# Refining a minibinder against a Clostridium DUF6985 protein

The surface this binder covered was a spread of beta strands bordered by loops and a short helix. Methionine, valine, leucine and tyrosine side chains gave it greasy patches, with aspartates and glutamates around them. It belonged to a DUF6985 domain-containing protein from Clostridium, and the binder was a helical miniprotein of 63 residues.

Target sequence: MEMIEDKVFGHLKYDCDWERVYSITMFNRETDIYLSITGEENEEIQDTQRNAFLQFQANKDKILNDSEEKLLEYYIQNYDELAYRLSDDKIEEVLPRVSTIGELGKIMEPTMLVFQRNFDTNINKFGIALGCKWDDEAGIGIRFKNGEIVKIGSDDIILGL

Starting binder: GEEEELMAIVLREIREFHNKVMPPVKDSDDRAARVLAYKESFEFKRMMYQLYDAIVAEMRARR

Predicted starting complex, target first:
Amino acid sequence: MEMIEDKVFGHLKYDCDWERVYSITMFNRETDIYLSITGEENEEIQDTQRNAFLQFQANKDKILNDSEEKLLEYYIQNYDELAYRLSDDKIEEVLPRVSTIGELGKIMEPTMLVFQRNFDTNINKFGIALGCKWDDEAGIGIRFKNGEIVKIGSDDIILGL
Amino acid sequence: GEEEELMAIVLREIREFHNKVMPPVKDSDDRAARVLAYKESFEFKRMMYQLYDAIVAEMRARR
Repeated sequence: MEMIEDKVFGHLKYDCDWERVYSITMFNRETDIYLSITGEENEEIQDTQRNAFLQFQANKDKILNDSEEKLLEYYIQNYDELAYRLSDDKIEEVLPRVSTIGELGKIMEPTMLVFQRNFDTNINKFGIALGCKWDDEAGIGIRFKNGEIVKIGSDDIILGL
Repeated sequence: GEEEELMAIVLREIREFHNKVMPPVKDSDDRAARVLAYKESFEFKRMMYQLYDAIVAEMRARR
């Protein structure tokens, strides 16, 4: 298992990408998630990936607050589509009607902060992935460009495709 | 198109295979275990999508 010390990301382990445990506060809870830097073990971490992390750190509170607000809006607006695939028994358990960020935090949790490889030096890119109670197979992804949310949807939107 | 239909089929098969080999840790009270299980599932899915992209690129190069 390859280990390195990166000047910006800190102590990293290679496991399918470069990763470390990283703490954030979301839904009014401090939680440990995985910080993931996409790349091959024999490739250098890009300065664009480092710059995206530095931007995230400099604007962390705003980015996470924006995420909470947009996730709540996403859930409320897409509720009928989320519920369509579930039986009535499951809906009450895993898909409650919610109106607050605190309530949303009981059914979602952050899991990953992802810095994809990025060859455009004019743009900072990253994504946040969240687990959710209503879907065991897929989570929710938030795609960011230059510190702003550009899309929320299935977590495959931040896989780098 | 034909490529879009093939991609949809491949992505469906990848998801079904993923669910067989890496079932989620849904009701664990251990948040660290849930987050780790999520990470492993996400990385598996990412590797499968990268494999699909490589196959498509090879097919296009051989036309």

All the structures and binding effects described here were predicted by computation, and none was measured.

The binder's second helix made most of the initial contacts, with a little help from the first helix and the loop between them. A script chose the replacements, and each variant was built on the running best and compared with it. Replacements always refer to the binder.

## K26G/R31W

Binder K26, in the loop, rested against target D136, while R31 on the second helix touched target T31. With glycine and tryptophan in their places, the design ranked far worse.

No reliable bound structure emerged. Glycine may have loosened the loop, or tryptophan may have been too bulky, but the two effects could not be separated.

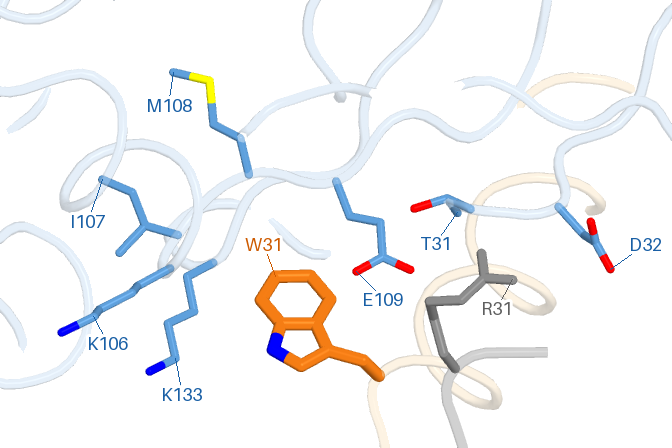
R31W near target T31, D32, E109 and K133, with the old side chain in gray, the new one in orange and target residues in blue. Dashes in these pictures mark polar contacts in a single prediction; the description keeps to bonds found in a majority of the models.

## V35P/L36K

These neighbors sat on the second helix, where V35 lay against target Y34 and T111, and L36 also met target Y34. Predicted affinity fell sharply when they became proline and lysine.

The model could not place this binder with confidence. Proline was the natural suspect, since it lacks the backbone NH that a helix needs for hydrogen bonding, though this pair alone could not establish that.

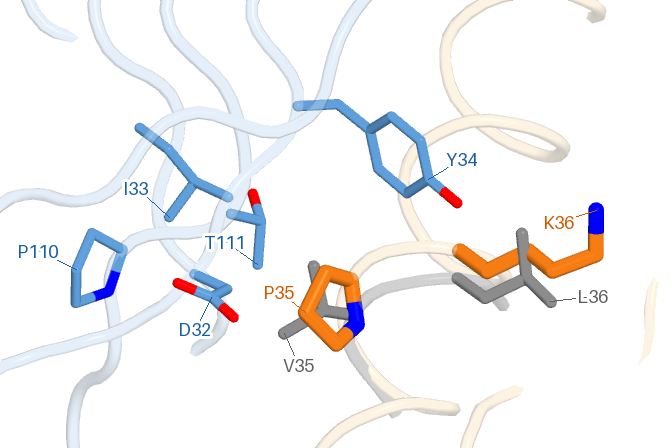
V35P/L36K beside target I33, Y34 and T111.

## E43Q/R46K

Farther along the same helix, binder E43 touched target C16 and sat close to the like charge of target D17. Binder R46 formed a salt bridge with that aspartate, hydrogen-bonded to the backbone of C16 and leaned on target L159. The calculation favored the double replacement, which became the running best.

Q43 kept the C16 contact and added hydrogen bonds to target E19 and the backbone of target D15. K46 lost the backbone bond but retained the salt bridge and the L159 contact. Removing a negative charge beside an acidic loop plausibly helped, although neither replacement was tested alone.

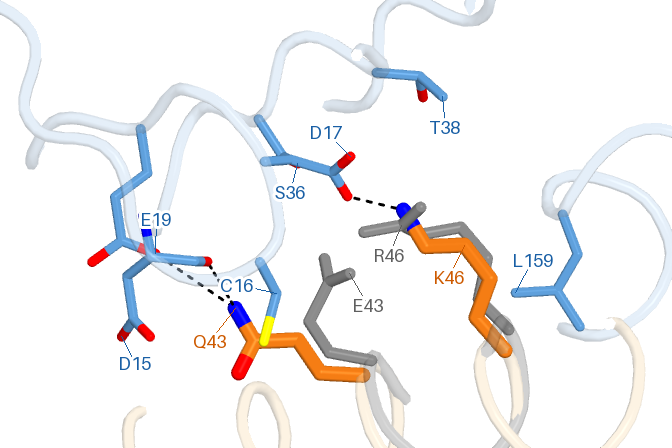
E43Q/R46K with target D15, C16, D17, E19 and L159.

## L36M/K39Y

Binder L36 rested on target Y34. A helical turn away, K39 paired with target D15 and E19 while lying along target Y34 and M112. Computed binding went down steeply with methionine and tyrosine at these positions.

M36 only grazed the target. Y39 kept the packing and hydrogen-bonded to target E19, but the salt bridges were gone, and binder Y38 and Q43 lost contact with target M112 and C16, respectively. The missing positive charge was a likely cause, with the methionine's share unknown.

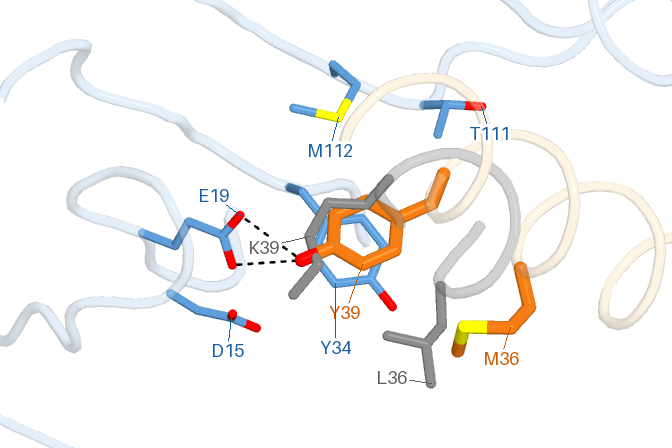
L36M/K39Y among target D15, E19, Y34 and M112.

## D29P

Binder D29 sat in the loop without any lasting contact with the target. Proline there left the ranking about the same and was not kept.

The new residue did not engage the target either. The loop apparently accommodated its rigid ring at little cost or benefit.

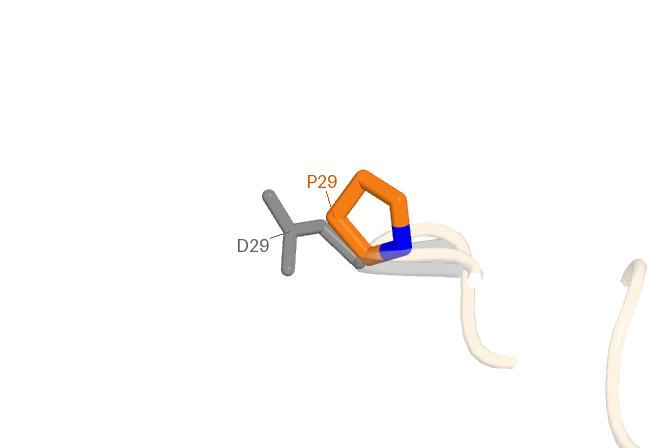
D29P, with no target residue near enough to be drawn.

## R34Y/K45Y

Both of these second-helix residues made salt bridges: R34 with target E109, and K45 with target D155 and D156. The lysine also lay against target L159. By the model, the variant with two tyrosines was less likely to bind.

The ring at binder position 34 touched target E109, and the one at 45 touched target D156 and L159. Binder R15 picked up a salt bridge to target D155, while F42 lost touch with target V114. Packing was probably a poor exchange for charge pairing here, though the cost could not be assigned to either position.

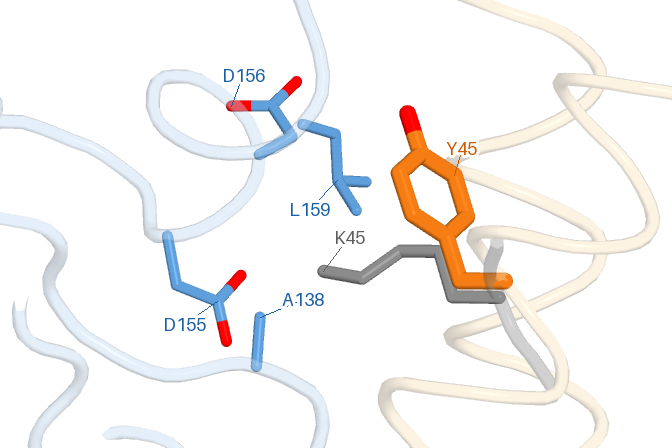
K45Y next to target D155, D156 and L159.

## L36K

This variant replaced only the binder leucine that lay on target Y34. Predicted affinity hardly moved, and leucine stayed in the running best.

K36 still touched the tyrosine, presumably through the hydrocarbon part of its side chain, while binder Q43 lost its hydrogen bond to target E19. This tolerance pointed to proline as the main problem in V35P/L36K.

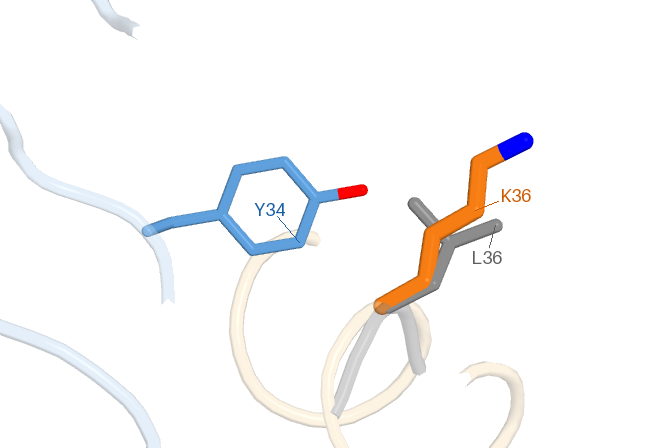
L36K beside target Y34.

## N19Q/R31E

In the running best, N19 on the first helix only brushed target E137. Binder R31 touched target T31 and lay between opposite charges, pairing with target E109 but sitting close to target R29. The calculation had no real preference between this variant and the running best, so neither replacement was kept.

Q19 made no persistent contact. E31 reversed the electrostatics, pairing with target R29 while approaching the like charge of E109. One attraction and one repulsion remained, which may explain the even result.

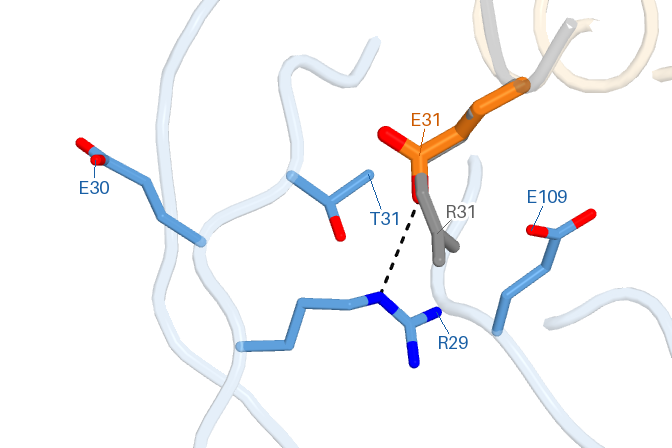
R31E with target R29, T31 and E109.

## N19Q

Here binder N19, with its faint contact to target E137, was lengthened to glutamine on its own. Computed binding stayed roughly level, and the running best was unchanged.

Q19 reached far enough to rest against E137, but this peripheral contact seemed to be worth little.

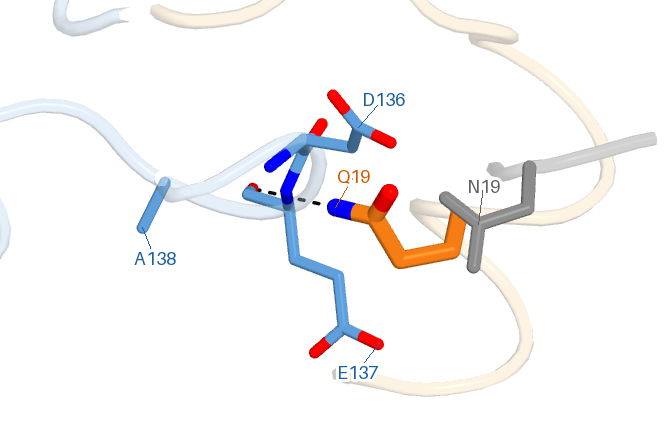
N19Q near target D136, E137 and A138.

## R31M/F42L

Binder R31 sat among target R29, T31 and E109. Binder F42 occupied a largely hydrophobic patch formed by target M112, V114, D155, I158 and L159. Methionine and leucine in their places were strongly disfavored by the calculation.

There was no trustworthy complex to inspect. Because position 31 had tolerated even a charge reversal, suspicion fell on F42L: leucine may have been too small to cover the patch. The pairing left that unproven.

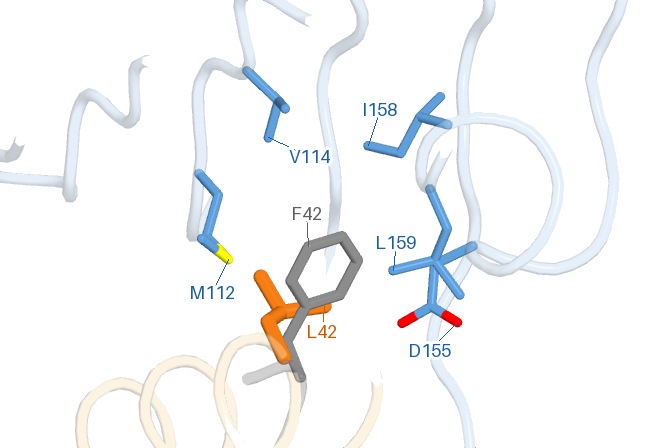
F42L with target M112, V114, D155, I158 and L159, the variant laid onto the earlier design's pose.

## N19Q/L36K

This variant combined replacements at binder N19, which skimmed target E137, and L36, which touched target Y34. It ranked about level with the running best and was not carried forward.

Q19 now hydrogen-bonded to E137, and K36 stayed on the tyrosine. The extra hydrogen bond brought no evident gain, perhaps because water competes well for exposed polar groups.

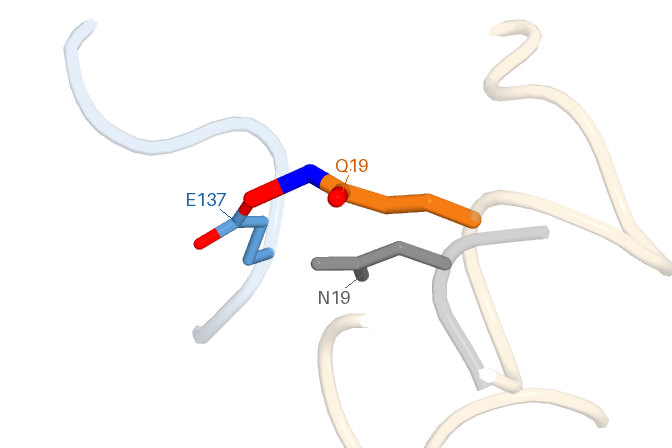
N19Q beside target E137.

## K26F/R31H

By this stage binder K26 formed a salt bridge with target D136 but also lay near the positive charge of target K90. Binder R31 still paired with target E109 and crowded target R29. With phenylalanine and histidine, predicted affinity rose, and the variant became the running best.

F26 settled against target I107, M108, E109, C132 and K133. H31 touched target T31 and hydrogen-bonded to the backbone of target D32. On the first helix, binder R15 and H18 gained contacts with target E137, and H18 also with target D136. New packing and relief from like charges may together have outweighed the lost salt bridges, so the credit went to the pair.

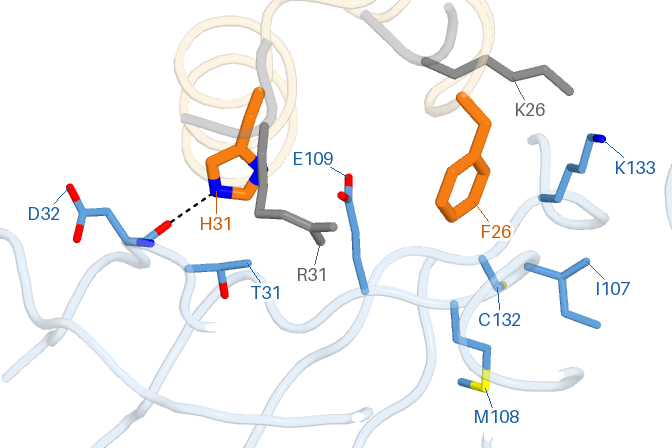
K26F/R31H with target T31, D32, I107, M108, E109, C132 and K133, the old binder laid onto the new pose.

## F26Y

This replacement added a hydroxyl to the binder ring that lay across target I107, M108, E109, C132 and K133. The design ranked worse, so phenylalanine stayed.

Y26 left I107 and M108 and picked up target G131. Binder H18 lost its contacts with target D136 and E137, although N19 and H31 gained hydrogen bonds to target E137 and E109, respectively. Accommodating the polar hydroxyl may have shifted the ring and disturbed the nearby first helix.

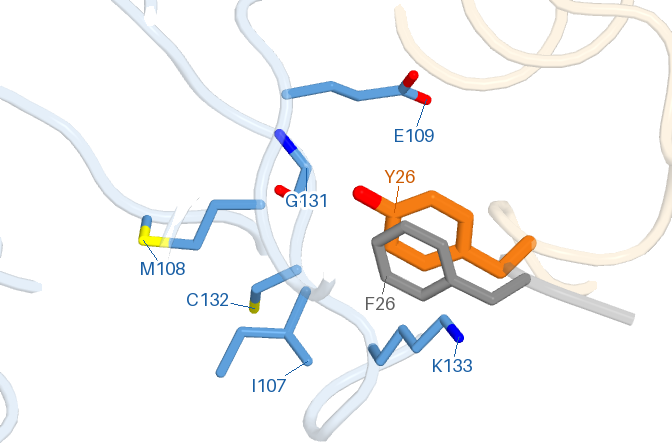
F26Y among target I107, M108, E109, G131, C132 and K133, the old binder laid onto the new pose.

## F26A/Y38F

Binder F26 supplied the loop's packing around target C132 and K133. On the second helix, Y38 lay over target T111, M112, A129, L130, G131 and G139, and hydrogen-bonded to target D155. Trimming both side chains made computed binding go down.

A26 no longer held any contact, and binder H18 again came away from target D136 and E137. F38 kept the tyrosine's packing but could not make its hydrogen bond. Either loss could have accounted for the decline.

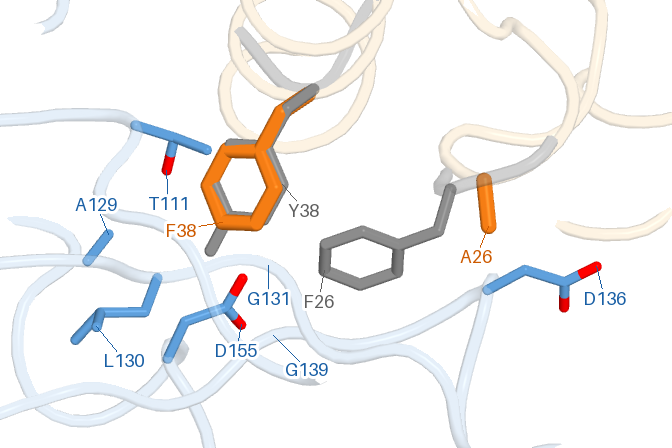
F26A/Y38F with target T111, A129, L130, G131, D136, G139 and D155.

## P23G

Binder P23, at the end of the first helix, had no stable contact with the target. Glycine there made the design more likely to bind, by the model, and it became the running best.

G23 made no steady contact either. Binder H31 gained a hydrogen bond to target E109 and K45 touched target L159, while F26 gave up target I107, M108 and E109. These shifts did not clearly explain the gain, especially as the H31 bond had also appeared in disfavored variants. A more flexible backbone may have let the loop settle more comfortably.

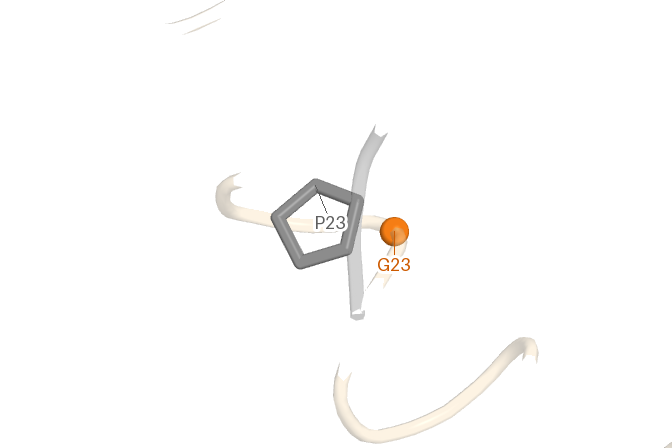
P23G, with no target residue close enough to be drawn.

## K39F

Binder K39 was still bridging target D15 and E19 and lying along target Y34 and M112. Replacing it with phenylalanine sent predicted affinity far down, and lysine was retained.

The model found no convincing way to seat this variant. As a lone replacement, it showed that position 39 mattered in itself. Together with the earlier K39Y, it suggested that an aromatic ring could not stand in for a slender chain with a positive tip.

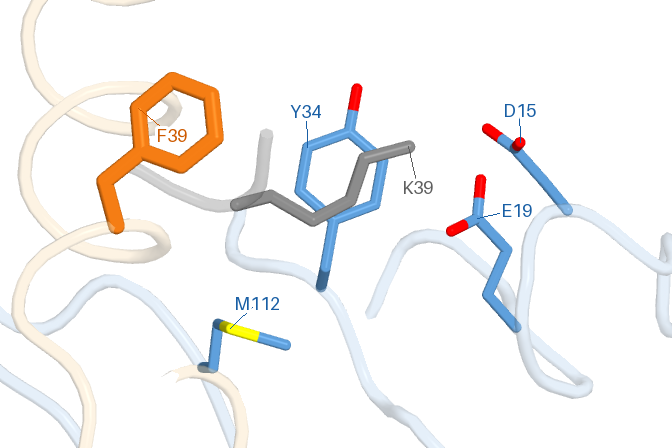
K39F with target D15, E19, Y34 and M112, the variant laid onto the earlier design's pose.

## The resulting design

The best design overall carried P23G/K26F/R31H/E43Q/R46K. It ranked far better than the starting binder, and its interface was predicted with confidence.

Final binder: GEEEELMAIVLREIREFHNKVMGPVFDSDDHAARVLAYKESFQFKKMMYQLYDAIVAEMRARR

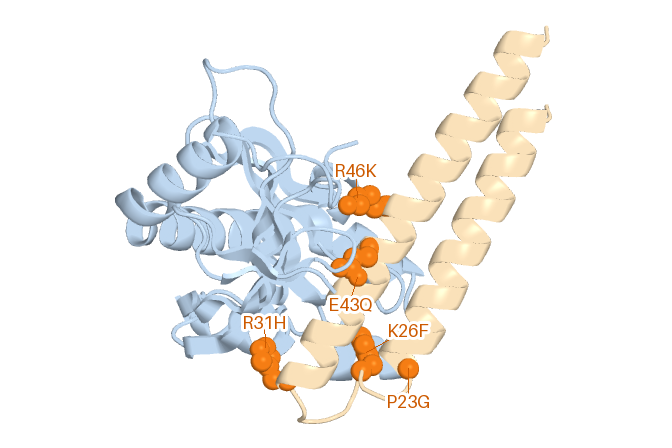
The whole final complex, with the target in pale blue, the binder in pale orange and side chains that differ from the start as orange spheres.

## What this target wants from a binder

The predictions favored an intact second helix with hydrophobic residues on the target's strands and positive charges facing its acidic groups. Binder F42 covered the patch around target M112, V114, I158 and L159, while V35 and Y38 met target T111. Binder Y49, never varied, extended the interface to target D156, L159 and L161.

The clearest requirement was at binder position 39, where lysine reached target D15 and E19. The favored designs also paired binder R34 with target E109, K45 with target D155 and D156, and K46 with target D17, alongside a neutral glutamine at 43. Around the loop, the calculation preferred glycine at 23 and phenylalanine at 26, the latter ending up against target K133 and D136 and accompanied by histidine at 31. Binder positions 19, 29 and 36 tolerated N19Q, D29P and L36K.

The predictions argued most directly against phenylalanine at binder position 39 and tyrosine at 26. Paired replacements also warned against proline within the second helix, shrinking F42, stripping side-chain atoms from F26 and Y38, combining glycine at 26 with tryptophan at 31, and trading the charges at 34 and 45 for aromatic rings.